Side-chain replacements in a minibinder for a phosducin domain-containing protein

The starting design is a 94-residue minibinder that rests its N-terminal loop, its first helix and its C-terminal end against a phosducin domain-containing protein from Panagrolaimidae. All structures and binding outcomes here are model predictions, and experiments might show something different.

The target, possibly one domain of the full protein: MTDQLIAEQLLNAAKAVEKQVDAEIQRLDNLDDDGLEEIRRNRIAQMKEAARKRQDQEANGHGRVQELANGTDFFDAGKKSEKVVCHFFLPTVRKCEFVDACFEKLAQAHFGTRFVKINAEKVPNLIKMLRITHIPNICVIIDNKIANYLRVTDESGSEKDKLLAHIEKWLLNENGIEKLLLTKGK

The starting binder: GPNIDLNSPKSVVFAGLLLFADKLADFTDEEIERPENVALAKKARDDFQETVKKARFEAPDSDAVDEGEEVYEKLKKMTPRELRDAARAFFAGN

Modelled complex:
């Protein structure tokens, strides 16, 4: 999905809210014109702030999965985004490919959370500091604090759909995302 | 894995070492001897010292800052080539 398409989606959402606000103002037209205009201006200001936040998140890499080059990038990601989910991977581990596929879907669906990945071979000191002993490993960082780690095993799901559901539910439980969007059925 | 506050003095000093190492580790023996890169190596060392000083101000009694200061004391005695080698050793997990 291109940056221009994302911006168009935000604009369309803002137009829909503005139309609804305008309709509500018309229904409440028994209020004076200053009161109705203030309600409309407050709604537009809220929509503009939401669009700015989304634009800032896009500039910080939200919506896609970025491979981090080094440990400095890891610390920078934690500072710049409220919620970061990091996949520690090895190129030679096939299950990491399945996690990567899940992350691509999760990043697009959960735009408010930044999804990144880092090659564990490039950051041995970070791996040691975090005491990561199993790959694939998923780390959730909230407000620059690591909240928890998920060791992805065969019990996490050997099929792609089961793995995606397991990761999404775990992220919700750890407050890495705000709701389930991709998990089907219950 | 531990629940780590990435703003903690330990995390700040560790991140400072990563930044120091990232600036220097890729220089070849020939490159690190060039005057402009000698200056960059000295600046990277000095920037790490500033990181440790700020960490000490924020956490006056921290053992992690003590360790960072000990690392700086070693770095300040090093030649630019030794600083590059220390950066490489840090990336290797040493």

The binder's opening loop runs alongside a target strand, with I4 and L6 making backbone hydrogen bonds to target I146 and N144. On helix 1, F14, A15 and L18 gather around target F75, and F14 also reaches target N125, L126 and M129. Near the binder's tail, F90 and G93 hydrogen-bond through their backbones to target N125 and K128. Each mutant is built on, and compared with, the best design so far, called the parent sequence.

What does L6I do? The binder's loop leucine lies against target F75, I141, N144 and I146.

Result: The mutant ranks far worse, and leucine stays. The model cannot place it reliably, so there are no new contacts to read. Isoleucine branches right next to the backbone, which may be awkward where the loop pairs with the target.

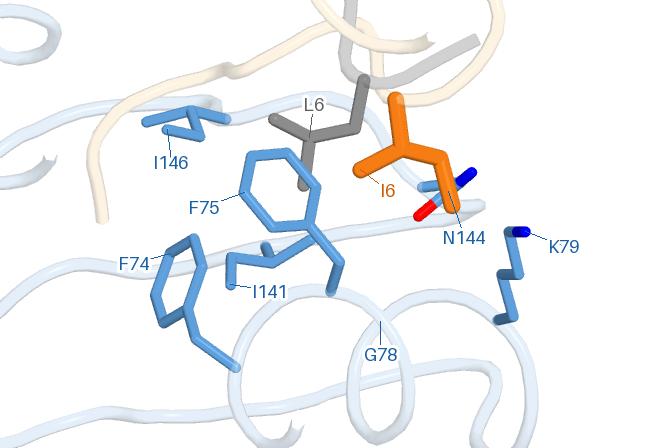
L6I is laid onto the parent's pose, with the old side chain gray, the new one orange, and target residues including F75, I141 and I146 blue. Only one of the repeated predictions is pictured each time, with dashes for its possible hydrogen bonds; some don't hold up in repeat predictions, and the text doesn't count them.

How about F91V, in binder helix 5? The phenylalanine only grazes target P124 and N125.

Result: This one ranks better and becomes the parent sequence. Valine brushes the same residues plus target K122. Elsewhere, binder D22 gains contact with target N70 and a hydrogen bond to the target T72 backbone, while binder L6 loses target I141. Removing a bulky, little-used ring may let the binder settle differently.

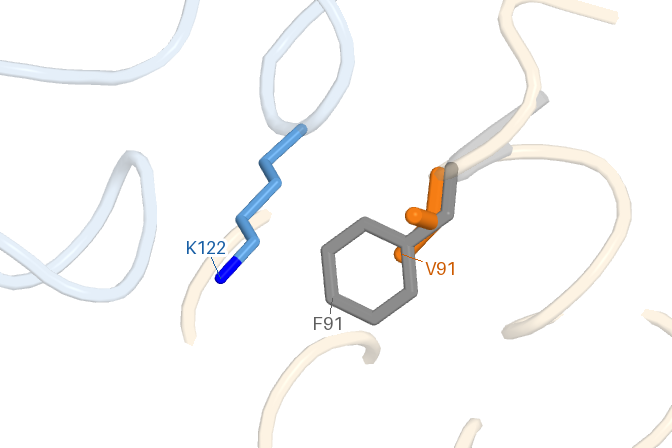
F91V is shown beside target K122.

What happens with L18V, which shortens a helix 1 side chain resting on target G71 and F75?

Result: By the model, the mutant is less likely to bind, and it is set aside. Valine now meets target N125, L126 and M129, while binder F14 loses target F75 and N125. The helix appears to have shifted, probably at the expense of the ring's fit.

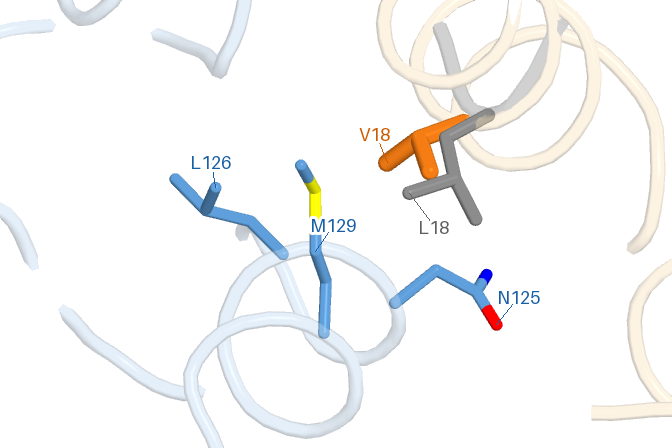
L18V is shown with target N125, L126 and M129, with the old binder laid onto the new pose.

And L19T, next door? This binder leucine leans on target T72 and hydrogen-bonds to it through the backbone.

Result: The mutant ranks far better, and the replacement is carried forward. Threonine still touches target T72, but the hydrogen bond goes, as does binder L6's contact with target F75. A small polar residue may suit this polar neighbor, though the contacts do not explain so large a gain.

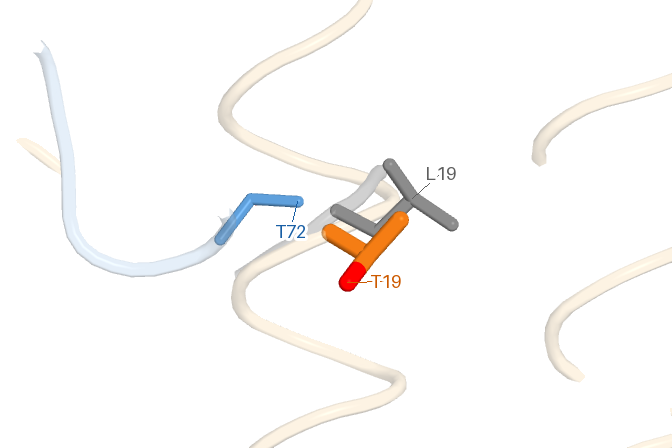
L19T is shown next to target T72.

What if S11M and L18V are made together? In helix 1, the serine barely reaches target F75 and M129, and the leucine sits on target G71 and F75.

Result: The pair is more likely to bind, by the model, and both enter the parent sequence. Methionine presses against target F75 and M129, and this time valine keeps leucine's partners. Binder K10 gains target M129, binder I4 gains target I146, and binder P2 trades target L130, R131 and a hydrogen bond to Y149 for contact with N148. Methionine plausibly fills hydrophobic space that serine leaves open. It is not tested alone, however, and L19T has also arrived since the earlier valine mutant, so the credit cannot be divided.

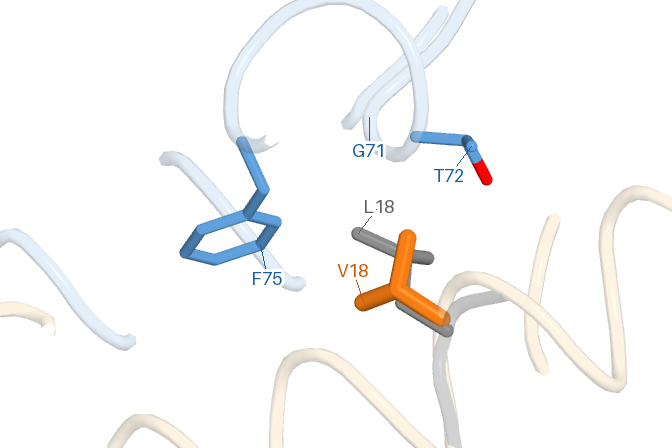
L18V is shown with target G71, T72 and F75.

How do A15L and G93N fare together? The helix 1 alanine touches target F75, and the tail glycine's backbone hydrogen-bonds to target K128.

Result: They rank far worse, and neither is kept. Leucine still contacts target F75, while asparagine lies against target P124 without the bond to K128. Binder L6 regains target F75, but binder V18 loses it, and binder I4 loses target L130. Crowding around that ring, the loss of glycine's flexibility, or both could be responsible.

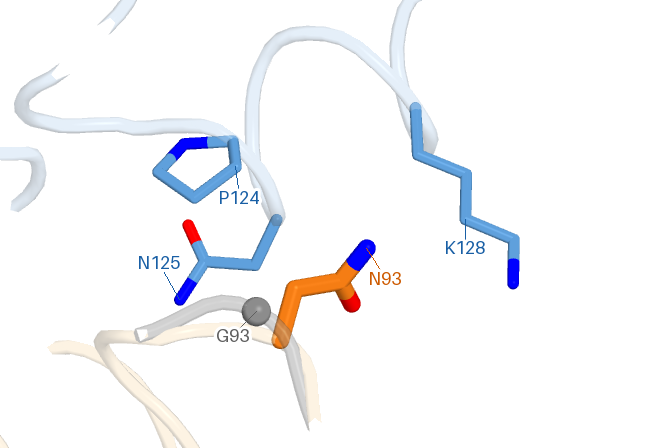
G93N is shown with target P124, N125 and K128.

What about P2T with V91M, at opposite ends of the binder? The proline rests on target N148 and Y149, and the valine skims target K122 and P124.

Result: The ranking hardly moves, so the parent sequence stands. Threonine keeps target Y149 and pairs its backbone with target A147, and methionine makes a similar backbone bond with target N125. Binder T19 gains a hydrogen bond to target T72. Losses may offset all this: binder F90's bond to target N125 disappears, along with packing by binder I4 on target L130 and binder D22 on target T72.

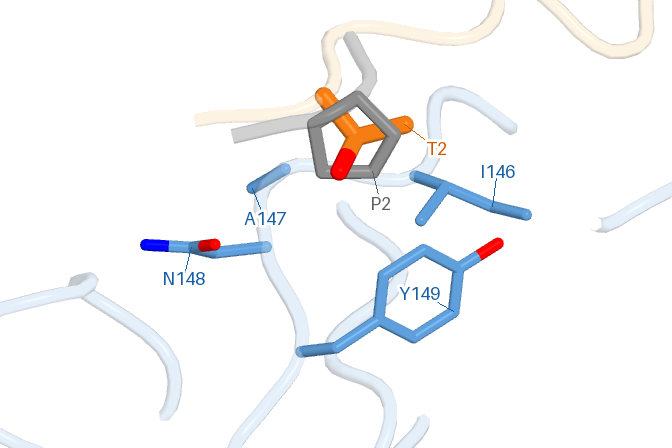
P2T is shown alongside target I146, A147, N148 and Y149.

What comes of F14Y, which adds a hydroxyl to the binder ring nestled among target F75, N125, L126 and M129?

Result: By the model, binding is about as likely as before, and phenylalanine remains. Tyrosine keeps those contacts and adds hydrogen bonds to the backbone of target N125 and L126. These may only repay the cost of taking the hydroxyl out of water.

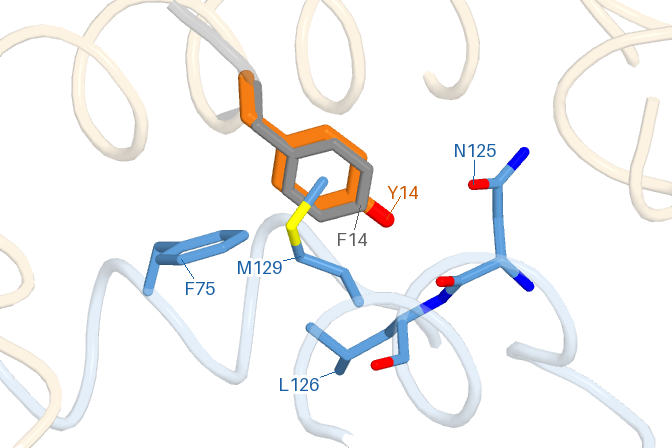
F14Y is shown among target F75, N125, L126 and M129.

What does A15G do? It removes the helix 1 methyl group that touches target F75.

Result: The mutant ranks about level and is not adopted. Glycine makes only faint contact with the target ring, suggesting that alanine's packing contributes little.

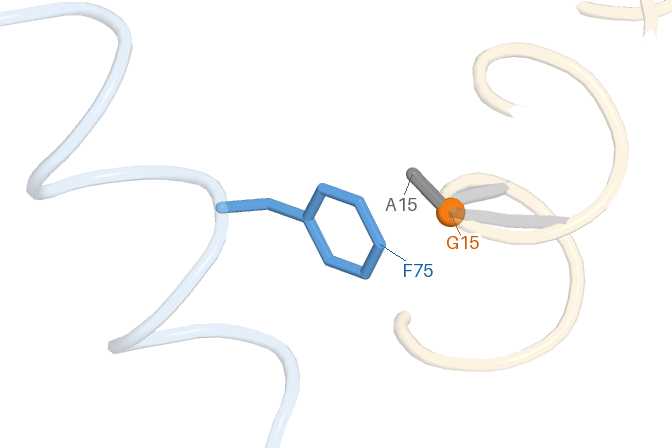
A15G is shown beside target F75.

How does the binder respond to N7G plus F90L? The loop asparagine touches and hydrogen-bonds to target N144. The helix 5 phenylalanine lies on target N125 and bonds to it through the backbone.

Result: There is no real change in rank, and both original residues stay. Glycine nearly loses touch with target N144, and leucine keeps only the backbone bond. Meanwhile, binder L6 gains target I141, and binder V91 pairs its backbone with target N125. Either the old side chains matter little or the new contacts compensate.

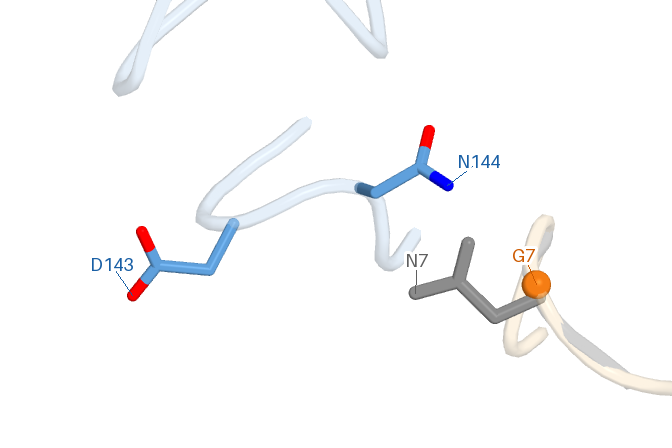
N7G is shown with target D143 and N144.

And N3G? This asparagine in the binder's loop makes a backbone-to-backbone hydrogen bond with target I146.

Result: The mutant is about equally likely to bind, by the model, leaving the parent sequence unchanged. Glycine makes the same bond, which evidently needs no side chain.

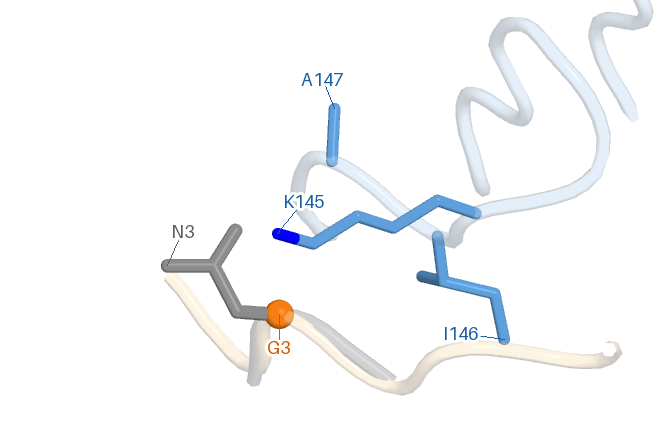
N3G is shown with target K145, I146 and A147.

What happens with L6T? In the current parent sequence, the leucine contacts target N144 and I146 and pairs its backbone with the former.

Result: Threonine ranks worse and is dropped. It keeps the backbone pairing and the contact with target I146, and adds hydrogen bonds to target N144. Yet it and binder N7 stop packing against that residue, and binder P2 loses target N148. Threonine shares isoleucine's branch at the beta carbon, so shape may be the common problem.

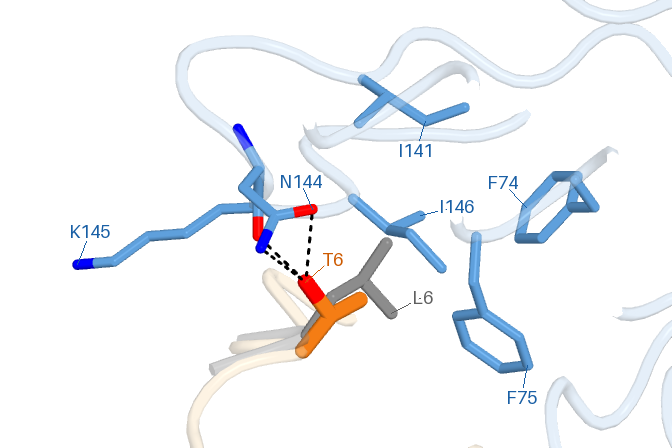
L6T is shown with target residues including F75, I141, N144 and I146.

What about L6F, which puts a ring where the same leucine meets target N144 and I146?

Result: It ranks about the same, so leucine is retained. Phenylalanine preserves the backbone bond and both contacts while also reaching target F74, F75, L130 and I141. The site seems to have room for a larger hydrophobic residue without a beta branch, although the added contacts bring no predicted benefit.

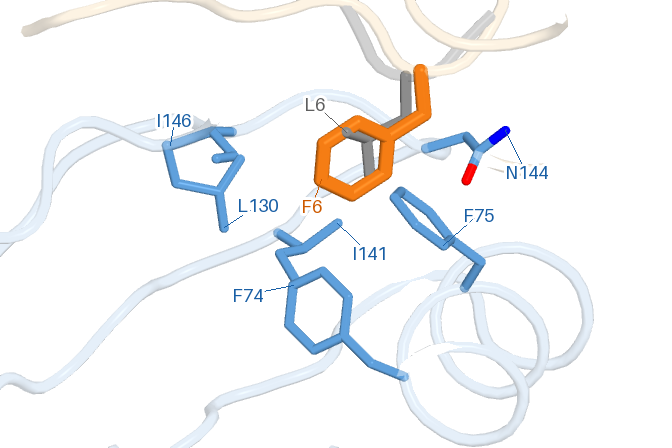
L6F is shown among target F74, F75, L130, I141, N144 and I146.

How does N3D fare? It places a negative charge on the binder residue whose backbone bonds to target I146.

Result: The rank is essentially unchanged, and asparagine stays. Aspartate loses the bond and only brushes target I146. The loop's neighboring backbone bonds may be enough to hold it.

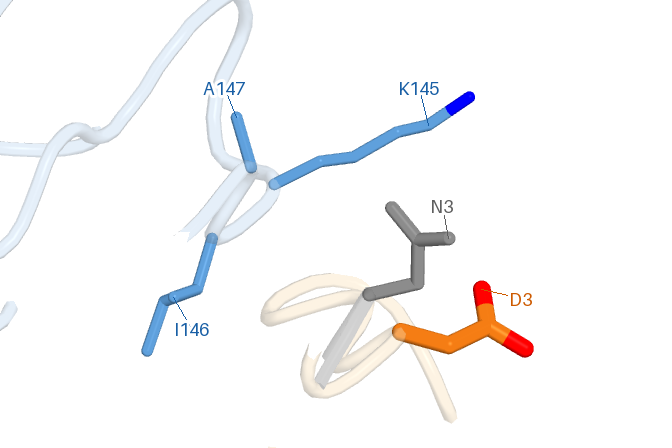
N3D is shown with target K145, I146 and A147.

What does V18T do, swapping a methyl for a hydroxyl where helix 1 meets target G71 and F75?

Result: By the model, the mutant is about as likely to bind as the parent sequence, which is kept. Threonine holds both contacts, probably because it is shaped like valine. Binder K10 also comes close to target R131, another positive charge, with no evident net penalty.

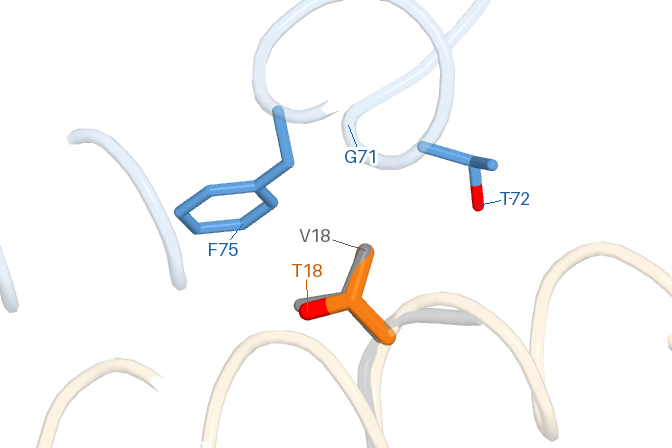
V18T is shown with target G71, T72 and F75.

The best design overall carries S11M, L18V, L19T and F91V. It ranks far better than the start, and its interface is predicted with confidence.

Its sequence: GPNIDLNSPKMVVFAGLVTFADKLADFTDEEIERPENVALAKKARDDFQETVKKARFEAPDSDAVDEGEEVYEKLKKMTPRELRDAARAFVAGN

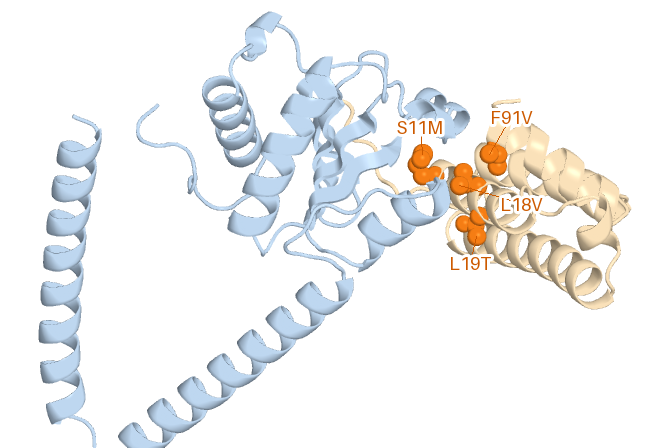
The final complex shows the target in pale blue and the binder in pale orange, with side chains that differ from the start as orange spheres.

For this target, the predictions favor a binder that covers the hydrophobic surface at target F75, L126 and M129 while pairing a loop backbone with target N144 and I146. In that loop, I4 supplies hydrophobic packing, and position 6 does best with leucine or phenylalanine. On helix 1, they favor an aromatic ring at 14, methionine at 11 together with valine or threonine at 18, and a small residue at 15. At the polar edge by target N70 and T72, threonine is much preferred to leucine at binder position 19, and binder D22 provides hydrogen bonds. Valine is preferred to phenylalanine at binder position 91, while positions 2, 3, 7 and 90 tolerate the replacements tried.

The predictions argue against beta-branched residues at binder position 6, against shortening L18 while S11 and L19 remain, and against combining leucine at 15 with asparagine at 93. They also give little reason to chase extra hydrogen bonds or contacts for their own sake, since several mutants gain them and rank no better.